Client: What surface of the target does this binder cover?

Consultant: A patch near the C-terminus of an esterase from Candidatus Peregrinibacteria, made of a strand, the following loop and a helix. The binder is a nanobody that meets it with CDR2 and CDR3.

Client: Here is the target: MPTVFVFHGVGGHSKENWFPWLKDALGQEGYDVVVPDFPNPNHPVLSEWSDCFRQYDTLIDEHTVFVGHSLGGAFALRLLERMPRPIHACFLVASVCGVMGNQFDPEMKTFTEHPFDWETIRKKVKHISVVHSDNDPYIKLSQAEALAKNLGTTVTLVRGGGHLSASAGYTEFPLLLEQITATA

And the starting nanobody: QVQLQESGGGLEQAGDSLRLSCAASGLISSIKMAGWFRQAPGKEREFVAYIFLSGSKTYYTNSVKGRFTISRDNAKNTVYLQMNSLKPEDTAVYYCARTDYYVKGKKPDDYDYWGQGTQVTVSS

Predicted starting complex, target first:
């Protein structure tokens, strides 16, 4: 069964939101799930997160799945730009994909300061999904629609999901589980 | 513009089984999720089960897990609730619900379309 990596956002950790729930639920489906605790999460630096992620290089293959929440989505995109071979799937959940126009932009600078190479990203993943809510307080739906367009897909729209985080009541995420297992 | 019709309710004894049906008509092509709710006398409408109509994953309130099964037949635009091992506390009006959106699915306000309800009564 493939390895699923779940990437947290700014100020995050492996035990927040729906991450433990998804790890358990996918584990029951036979997936191996890794949820890294990235360094200095309140002041994230792309190079530090990338260095941390290298410890998992031998686990990555054509069956690998990335799941990125918020800034973790931008990190997933940066990894895909540099992948030597394609992975199976990437799920971008309430994802950062550039300057968002909010108070967190300075903290996300190293992840977003250069344009994303969308053509390269599309070639590095077989299945890509953008999951976003209609009322995200930080990342406008129009930004998620632009992300999906650049990736050659459409948004899986959640009504009333906020940032798809624990503060919006997302400590479980059955839709995401359904979508990940549907790509198997 | 979506109309829902429940059927299959009735009077049962504890331990019996019953299958509820919910047929949908109208502009149904955009519907993402279907659910069942119930309302006992003097209580608020409570979540029973839901299903994603594009897949097969199902979710249940704890008191019905292992006894109730939600299922769908997309060709008939029908969603079912198979209710096994009925208990007197299952006595309620059962409502089917649908929505055009992906939602958390456990609150009545998550759903856009509702049936009129069907009575299930379970005697001890």
């Amino acid at each position: 069964m493939p390895t699923v990596f779940v990437f947290h956002g700014v100020g995050g950790h492996s035990k927040e939101n729906w991450f433990p729930w998804l790890k358990d639920a996918l584990g029951q489906e036979g997936y191996d799930v890794v949820v890294p605790d990235f360094p200095n999460p309140n002041h994230p630096v792309l190079s530090e997160w990338s260095d941390c992620f290298r410890q998992y290089d031998t686990l990555i293959d054509e069956h690998t799945v990335f799941v990125g929440h918020s800034l973790g989505g931008a990190f997933a995109l940066r990894l895909l730009e540099r992948m030597p071979r394609p992975i199976h799937a990437c799920f971008l959940v309430a994802s950062v994909c550039g300057v968002m126009g909010n108070q967190f932009d300075p903290e996300m600078k190293t992840f977003t300061e250069h344009p994303f190479d969308w053509e390269t990203i599309r070639k590095k993943v077989k299945h890509i999904s953008v999951v976003h809510s209609d009322n995200d307080p930080y990342i406008k739906l129009s930004q998620a629609e632009a992300l999906a367009k650049n990736l050659g897909t459409t948004v899986t729209l959640v009504r009333g999901g906020g940032h798809l985080s624990a503060s919006a009541g997302y400590t479980e995420f059955p839709l995401l589980l359904e979508q990940i297992t549907a790509t198997a | 513009q979506v109309q829902l019709q429940e059927s299959g309710g009735g009077l049962e004894q504890a331990g019996d089984s019953l299958r509820l049906s919910c047929a949908a008509s109208g502009l149904i092509s955009s519907i993402k999720m279907a659910g069942w709710f119930r309302q006992a006398p003097g209580k608020e409408r409570e979540f029973v089960a839901y299903i994603f109509l594009s897949g097969s994953k199902t979710y249940y309130t704890n008191s019905v897990k292992g006894r109730f099964t939600i299922s769908r037949d997309n060709a008939k635009n029908t969603v079912y609730l198979q209710m096994n091992s009925l208990k007197p506390e299952d006595t309620a009006v059962y409502y089917c619900a649908r929505t055009d959106y992906y939602v958390k699915g456990k609150k009545p306000d998550d759903y856009d379309y509702w049936g009129q309800g069907t009575q299930v009564t379970v005697s001890s």

Consultant: Numbering runs sequentially along each chain, with no antibody scheme. Every structure and every shift in binding here is computed, not measured. Each step is compared with the running best, initially the starting nanobody.

Client: Take Y101D with D112F, in CDR3. The binder's Tyr101 rests against the target's Arg159, and its Asp112 forms a salt bridge with that arginine. Is the pair likely to hurt the interaction?

Consultant: Yes, it likely does. Asp101 makes a new salt bridge to Arg159, but Phe112 only leans on it, and the binder's Tyr102 loses contact with the target's Val158. Moving the charge may not replace the original pairing, though either change could be responsible.

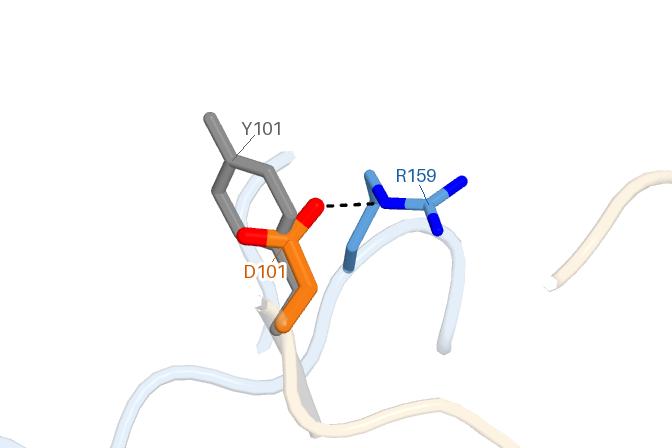
Y101D beside Arg159, with the old side chain gray, the new one orange and target residues blue. Only one of the repeated predictions is pictured each time, with dashes for its possible hydrogen bonds; a bond that most other predictions lack is treated as absent in the text.

Client: In CDR2, Tyr50 grazes the target's Pro174 and Gly55 grazes its Glu178. With Y50L and G55N, would the binder hold on more firmly?

Consultant: No, far less firmly, by prediction. Asn55 and the binder's Ser54 gain hydrogen bonds to Glu178, but Leu50 makes no lasting contact. The binder's Lys57 also loses its backbone hydrogen bond to Glu178 and its contact with the target's Leu177. The new bonds may come at the cost of how the loop sits.

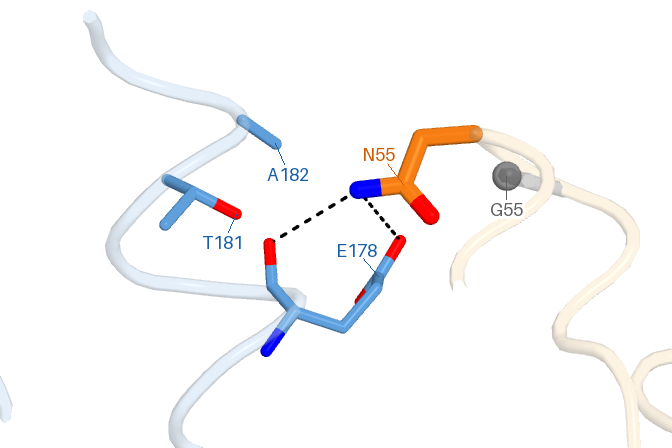
G55N with the target's Glu178, Thr181 and Ala182.

Client: The binder's Phe52 lies against Pro174, Leu175 and Glu178 on the target helix, and its Thr99 hydrogen-bonds to Arg159. Tell me whether F52Y with T99I gains or loses affinity.

Consultant: It loses a great deal of predicted affinity. Tyr52 hydrogen-bonds to the Leu175 backbone but leaves Pro174, while Ile99 has no hydroxyl and hardly reaches Arg159. A polar tip at the helix and a lost bond to the arginine are both plausible causes.

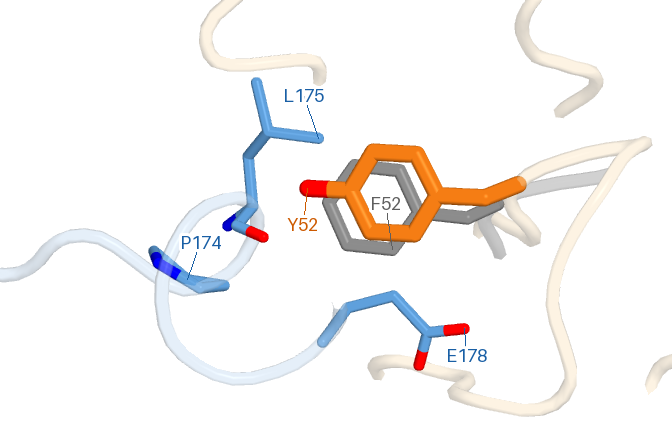
F52Y with the target's Pro174, Leu175 and Glu178.

Client: Ile28 in CDR1 has no lasting contact with the target, and Tyr101 leans on Arg159. Should I expect I28T with Y101G to boost binding?

Consultant: No, expect about the same. Thr28 stays out of the interface and Gly101 only brushes Arg159, but the binder's Val103 now meets that arginine, and its Ser56 gains a backbone hydrogen bond to Glu178. The ring at 101 seems dispensable, perhaps because neighbours compensate.

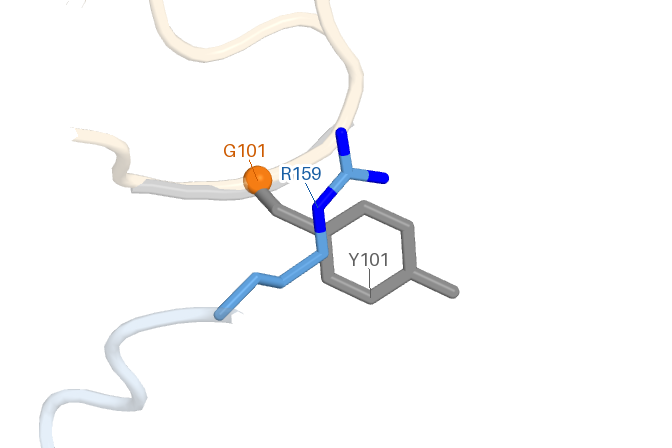
Y101G beside the target's Arg159.

Client: Lys107 in CDR3 has no regular partner on the target. Is K107R likely to hurt the interaction?

Consultant: No, it probably stays the same. Arg107 keeps the positive charge and finds no partner either, so the starting design remains the running best.

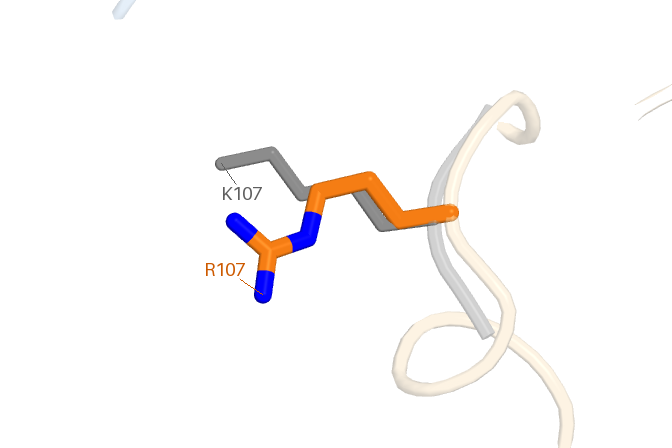
K107R, with no target residue close enough to be drawn.

Client: The binder's Tyr102 nestles against the target's Thr156, Val158 and Leu175, and its backbone hydrogen-bonds to the backbone of Arg159. With Y102K, would the grip be firmer?

Consultant: No, it is predicted to be far weaker, and the binder has no reliable placement. Lysine presumably brings a charge and a flexible chain to a largely nonpolar spot that suits a flat ring.

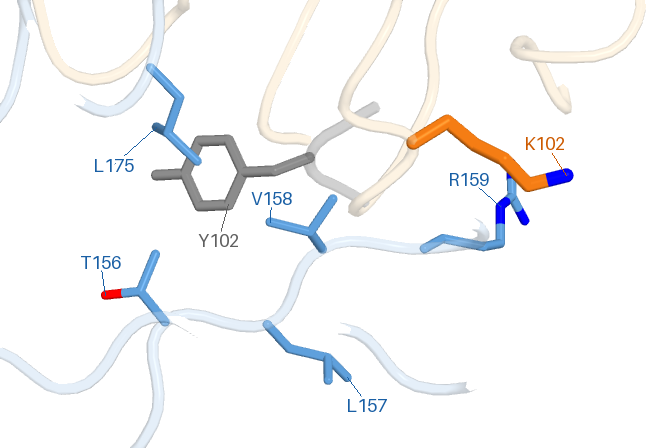
Y102K laid onto the earlier design's pose, with the target's Thr156, Val158, Arg159 and Leu175.

Client: From that same Tyr102, lying across the strand and Leu175, does Y102H gain or lose affinity?

Consultant: It loses predicted affinity, though less than with lysine. His102 keeps Val158, Leu175 and the backbone bond to Arg159, but gives up Thr156. A smaller, more polar ring seems to fill the site only partly.

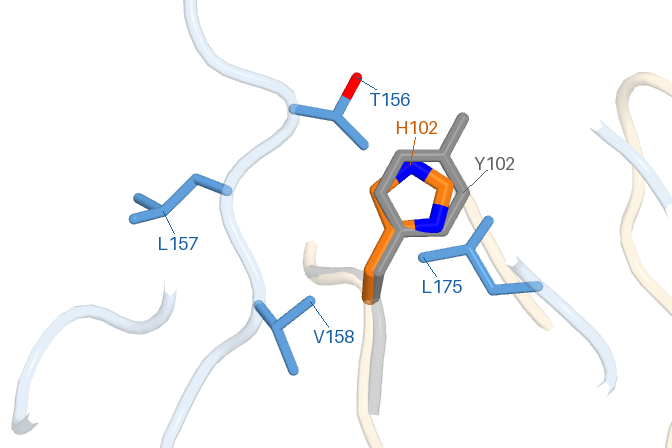
Y102H with the target's Thr156, Val158 and Leu175.

Client: Now F52I with Y102M, replacing the binder's ring on the helix and its ring on the strand, both touching Leu175. Should I expect a boost?

Consultant: No, expect a steep decline, with no dependable binding position. Both replacements are hydrophobic, which suggests that shape matters too, but I cannot divide the blame between them.

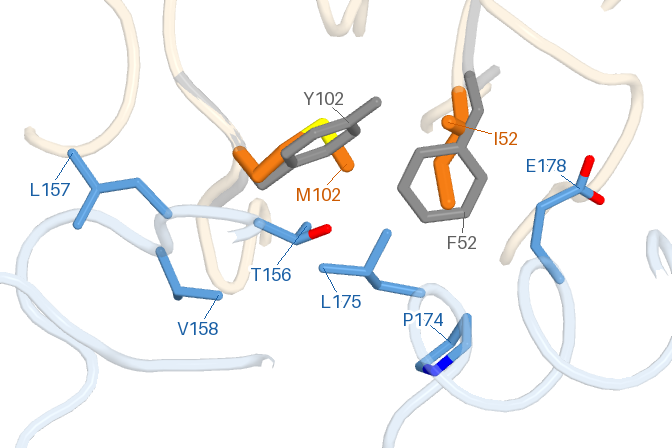
Y102M and F52I with the target's Thr156, Val158, Pro174, Leu175 and Glu178.

Client: The binder's Ser56 only skims Glu178, while Tyr102 covers Thr156, Val158 and Leu175. Is S56R with Y102F likely to hurt?

Consultant: No, the interaction probably stays the same. Phe102 keeps all the tyrosine's contacts, suggesting that the ring matters and the hydroxyl does not. Arg56 hydrogen-bonds to Glu178 through its backbone, without forming a salt bridge.

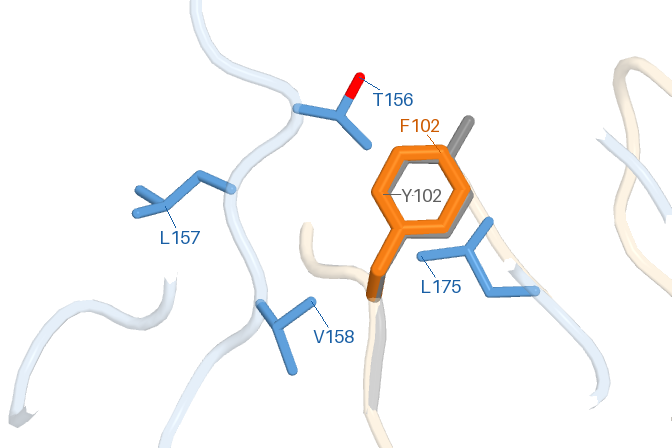
Y102F with the target's Thr156, Val158 and Leu175.

Client: The binder's Lys57 forms a salt bridge with the target's Glu29, touches Leu177, Glu178 and Thr181, and bonds to Glu178 through its backbone. Ser56 is again just brushing Glu178. With S56Y and K57L, would the binder hold more firmly?

Consultant: No, about as firmly, by prediction. Tyr56 scarcely meets Glu178, and Leu57 settles against Pro174, Leu177 and Glu178. The salt bridge and backbone bond are gone, so nonpolar contact with the helix may make up for them.

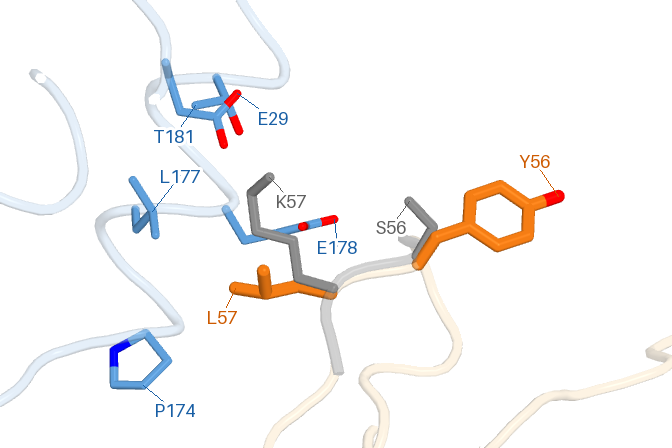
K57L and S56Y with the target's Glu29, Pro174, Leu177, Glu178 and Thr181.

Client: The binder's Thr99 and the backbone of its Tyr102 both hydrogen-bond to Arg159. Tell me whether T99I with Y102P gains or loses affinity.

Consultant: It loses heavily in the prediction, and no trustworthy arrangement emerges. Isoleucine lacks the hydroxyl, and proline has neither an aromatic ring nor a backbone NH. Any of those losses could loosen CDR3 from the strand.

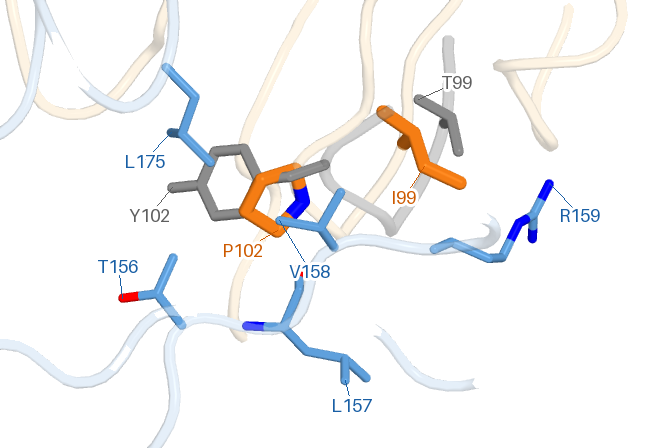
Y102P and T99I with the target's Thr156, Val158, Arg159 and Leu175.

Client: Back to the binder's Lys57, which reaches both Glu29 and Glu178. Should I expect K57D to boost binding?

Consultant: No, expect a decline. Asp57 loses the salt bridge and backbone bond and sits close to the negative Glu178. Since leucine is tolerated in the earlier pair without those bonds, repulsion and reduced contact with the helix are the likelier reasons.

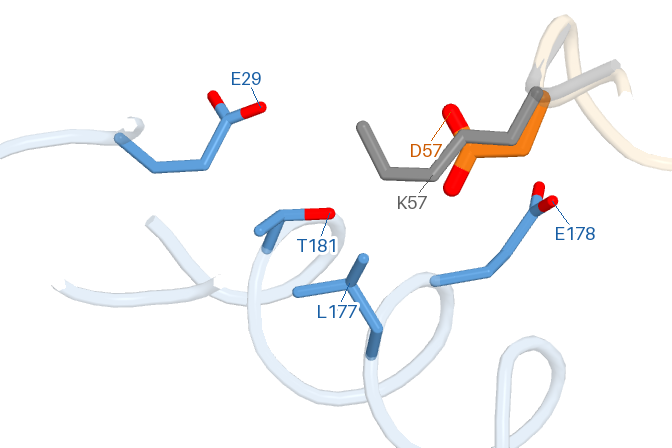
K57D with the target's Glu29, Leu177, Glu178 and Thr181.

Client: The binder's Val103 makes only glancing contact with the target's Arg159 and Tyr170. Is V103K likely to hurt?

Consultant: Yes, likely a great deal, and the binder's placement becomes uncertain. The valine's light contacts do not explain so large a loss. A long, positive side chain beside Arg159 may be unwelcome.

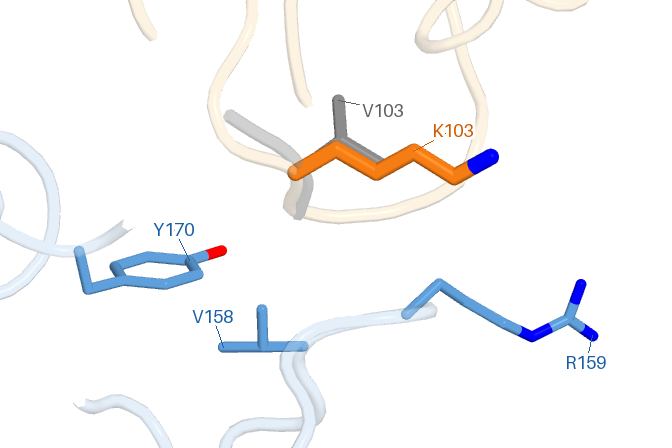
V103K with the target's Val158, Arg159 and Tyr170.

Client: With Y102V, in place of the ring that spans Thr156, Val158 and Leu175, would the binder hold more firmly?

Consultant: No, much less firmly, as modelled, again without a credible position on the target. Valine is nonpolar but probably too short to bridge strand and helix. The running best is still the starting design.

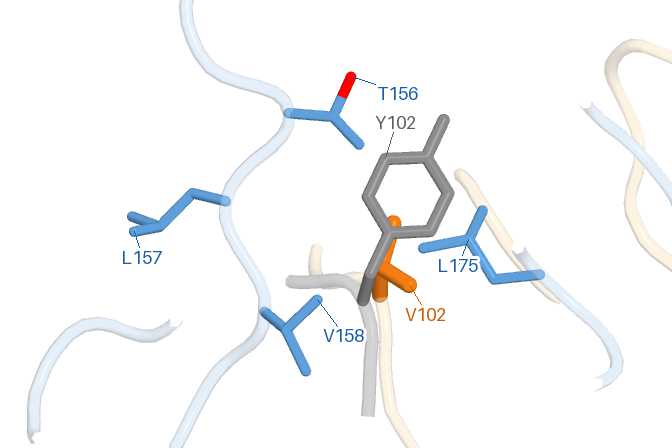
Y102V with the target's Thr156, Val158 and Leu175.

Client: The binder's Phe52 touches Pro174, Leu175 and Glu178, and its Lys107 has no regular partner. Does F52L with K107R gain or lose affinity?

Consultant: It gains predicted affinity and becomes the running best. Leu52 lies against Leu175 and Glu178, and Glu178 gains hydrogen bonds from the binder's Ser54 and the backbones of Gly55 and Ser56. Arg107 still has no partner and made no difference alone, which points to F52L. The smaller side chain may let CDR2 settle closer to the helix.

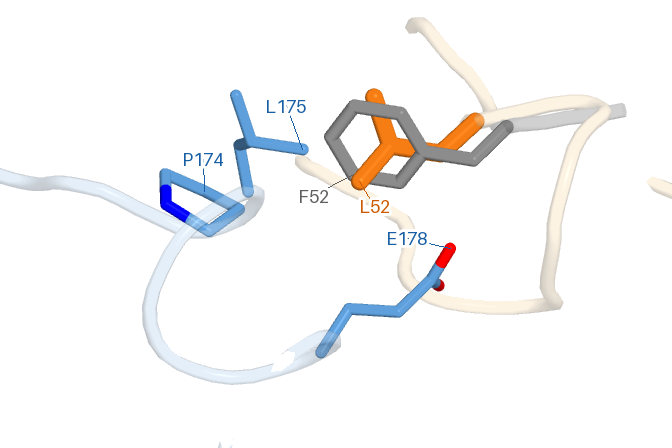
F52L with the target's Pro174, Leu175 and Glu178.

Client: In that design, the binder's Ser56 bonds to Glu178 through its backbone. Should I expect S56G to boost binding?

Consultant: Yes, a boost is likely, and it carries forward. Gly56 keeps the backbone bond while Ser54 loses its own, so the contacts do not explain the gain. Glycine may let the turn adopt its shape with less strain.

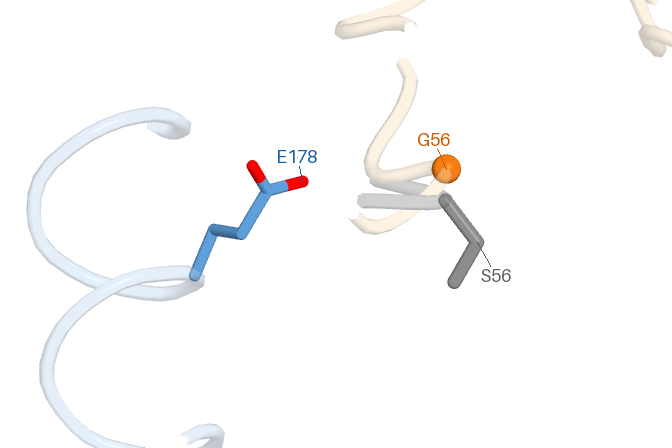
S56G beside the target's Glu178.

Client: In the running best, Lys57 pairs with Glu29, touches Leu177 and keeps its backbone bond to Glu178. The binder's Lys104 rests on the target's Gly169 and Tyr170, with a backbone bond to Tyr170. Is K57T with K104I likely to hurt?

Consultant: No, it is predicted to help, and both changes are kept. Thr57 gives up Glu29 and Leu177 but meets Pro174, which the binder's Leu52 does not touch here. It keeps the backbone bond to Glu178 and adds a side-chain one. Ile104 retains the lysine's contacts. A short hydroxyl may suit the glutamate, and a nonpolar chain the tyrosine, but neither change can be credited alone.

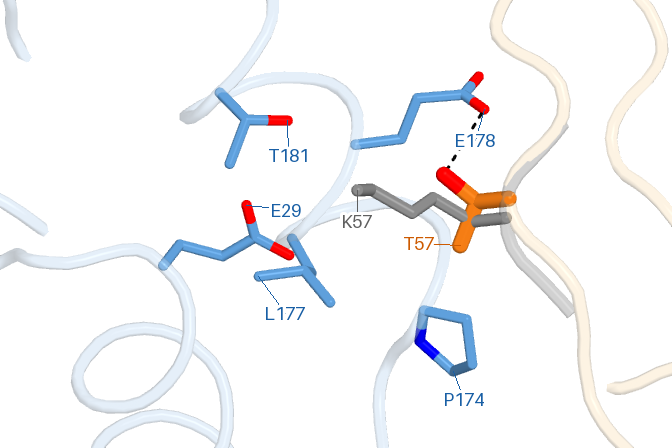
K57T with the target's Glu29, Pro174, Leu177, Glu178 and Thr181.

Client: Which design comes out best overall?

Consultant: The one carrying F52L, S56G, K57T, K104I and K107R. Its predicted binding is far better than the start's, and its modelled interface is confident.

Its sequence is: QVQLQESGGGLEQAGDSLRLSCAASGLISSIKMAGWFRQAPGKEREFVAYILLSGGTTYYTNSVKGRFTISRDNAKNTVYLQMNSLKPEDTAVYYCARTDYYVIGKRPDDYDYWGQGTQVTVSS

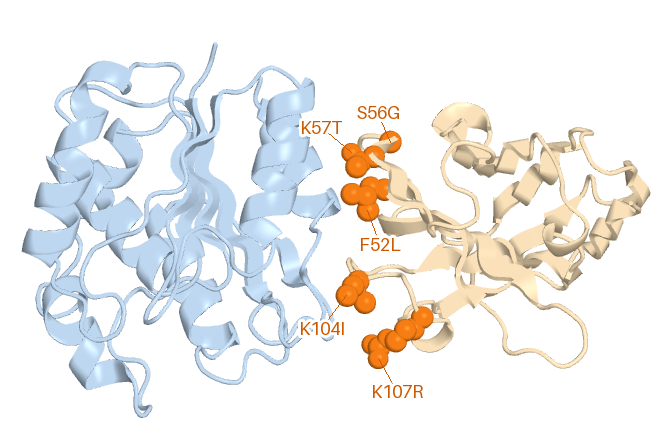
The final complex, with the target pale blue, the binder pale orange and side chains that differ from the start as orange spheres.

Client: So what does this target want from a binder?

Consultant: At the strand, the predictions favor a six-membered aromatic ring at binder position 102, tyrosine or phenylalanine, covering Thr156, Val158 and Leu175 with its backbone bonded to Arg159. They favor keeping Thr99, Asp110 and Asp112 as polar partners for that arginine, with valine at 103. Along the target's loop, the best design sets Ile104 against Tyr170, and Lys106 and Tyr59 against Glu172.

At the helix, they favor a compact CDR2: leucine at 52 against Leu175, Tyr50 against Pro174, and Gly55, Gly56 and Thr57 hydrogen-bonding to Glu178. The salt bridge to Glu29 appears expendable.

They disfavor short, charged or more polar replacements at 102, lysine near Arg159 at 103, and aspartate near Glu178 at 57. They also warn against accepting a new hydrogen bond or salt bridge as progress when it comes with the loss of existing contacts.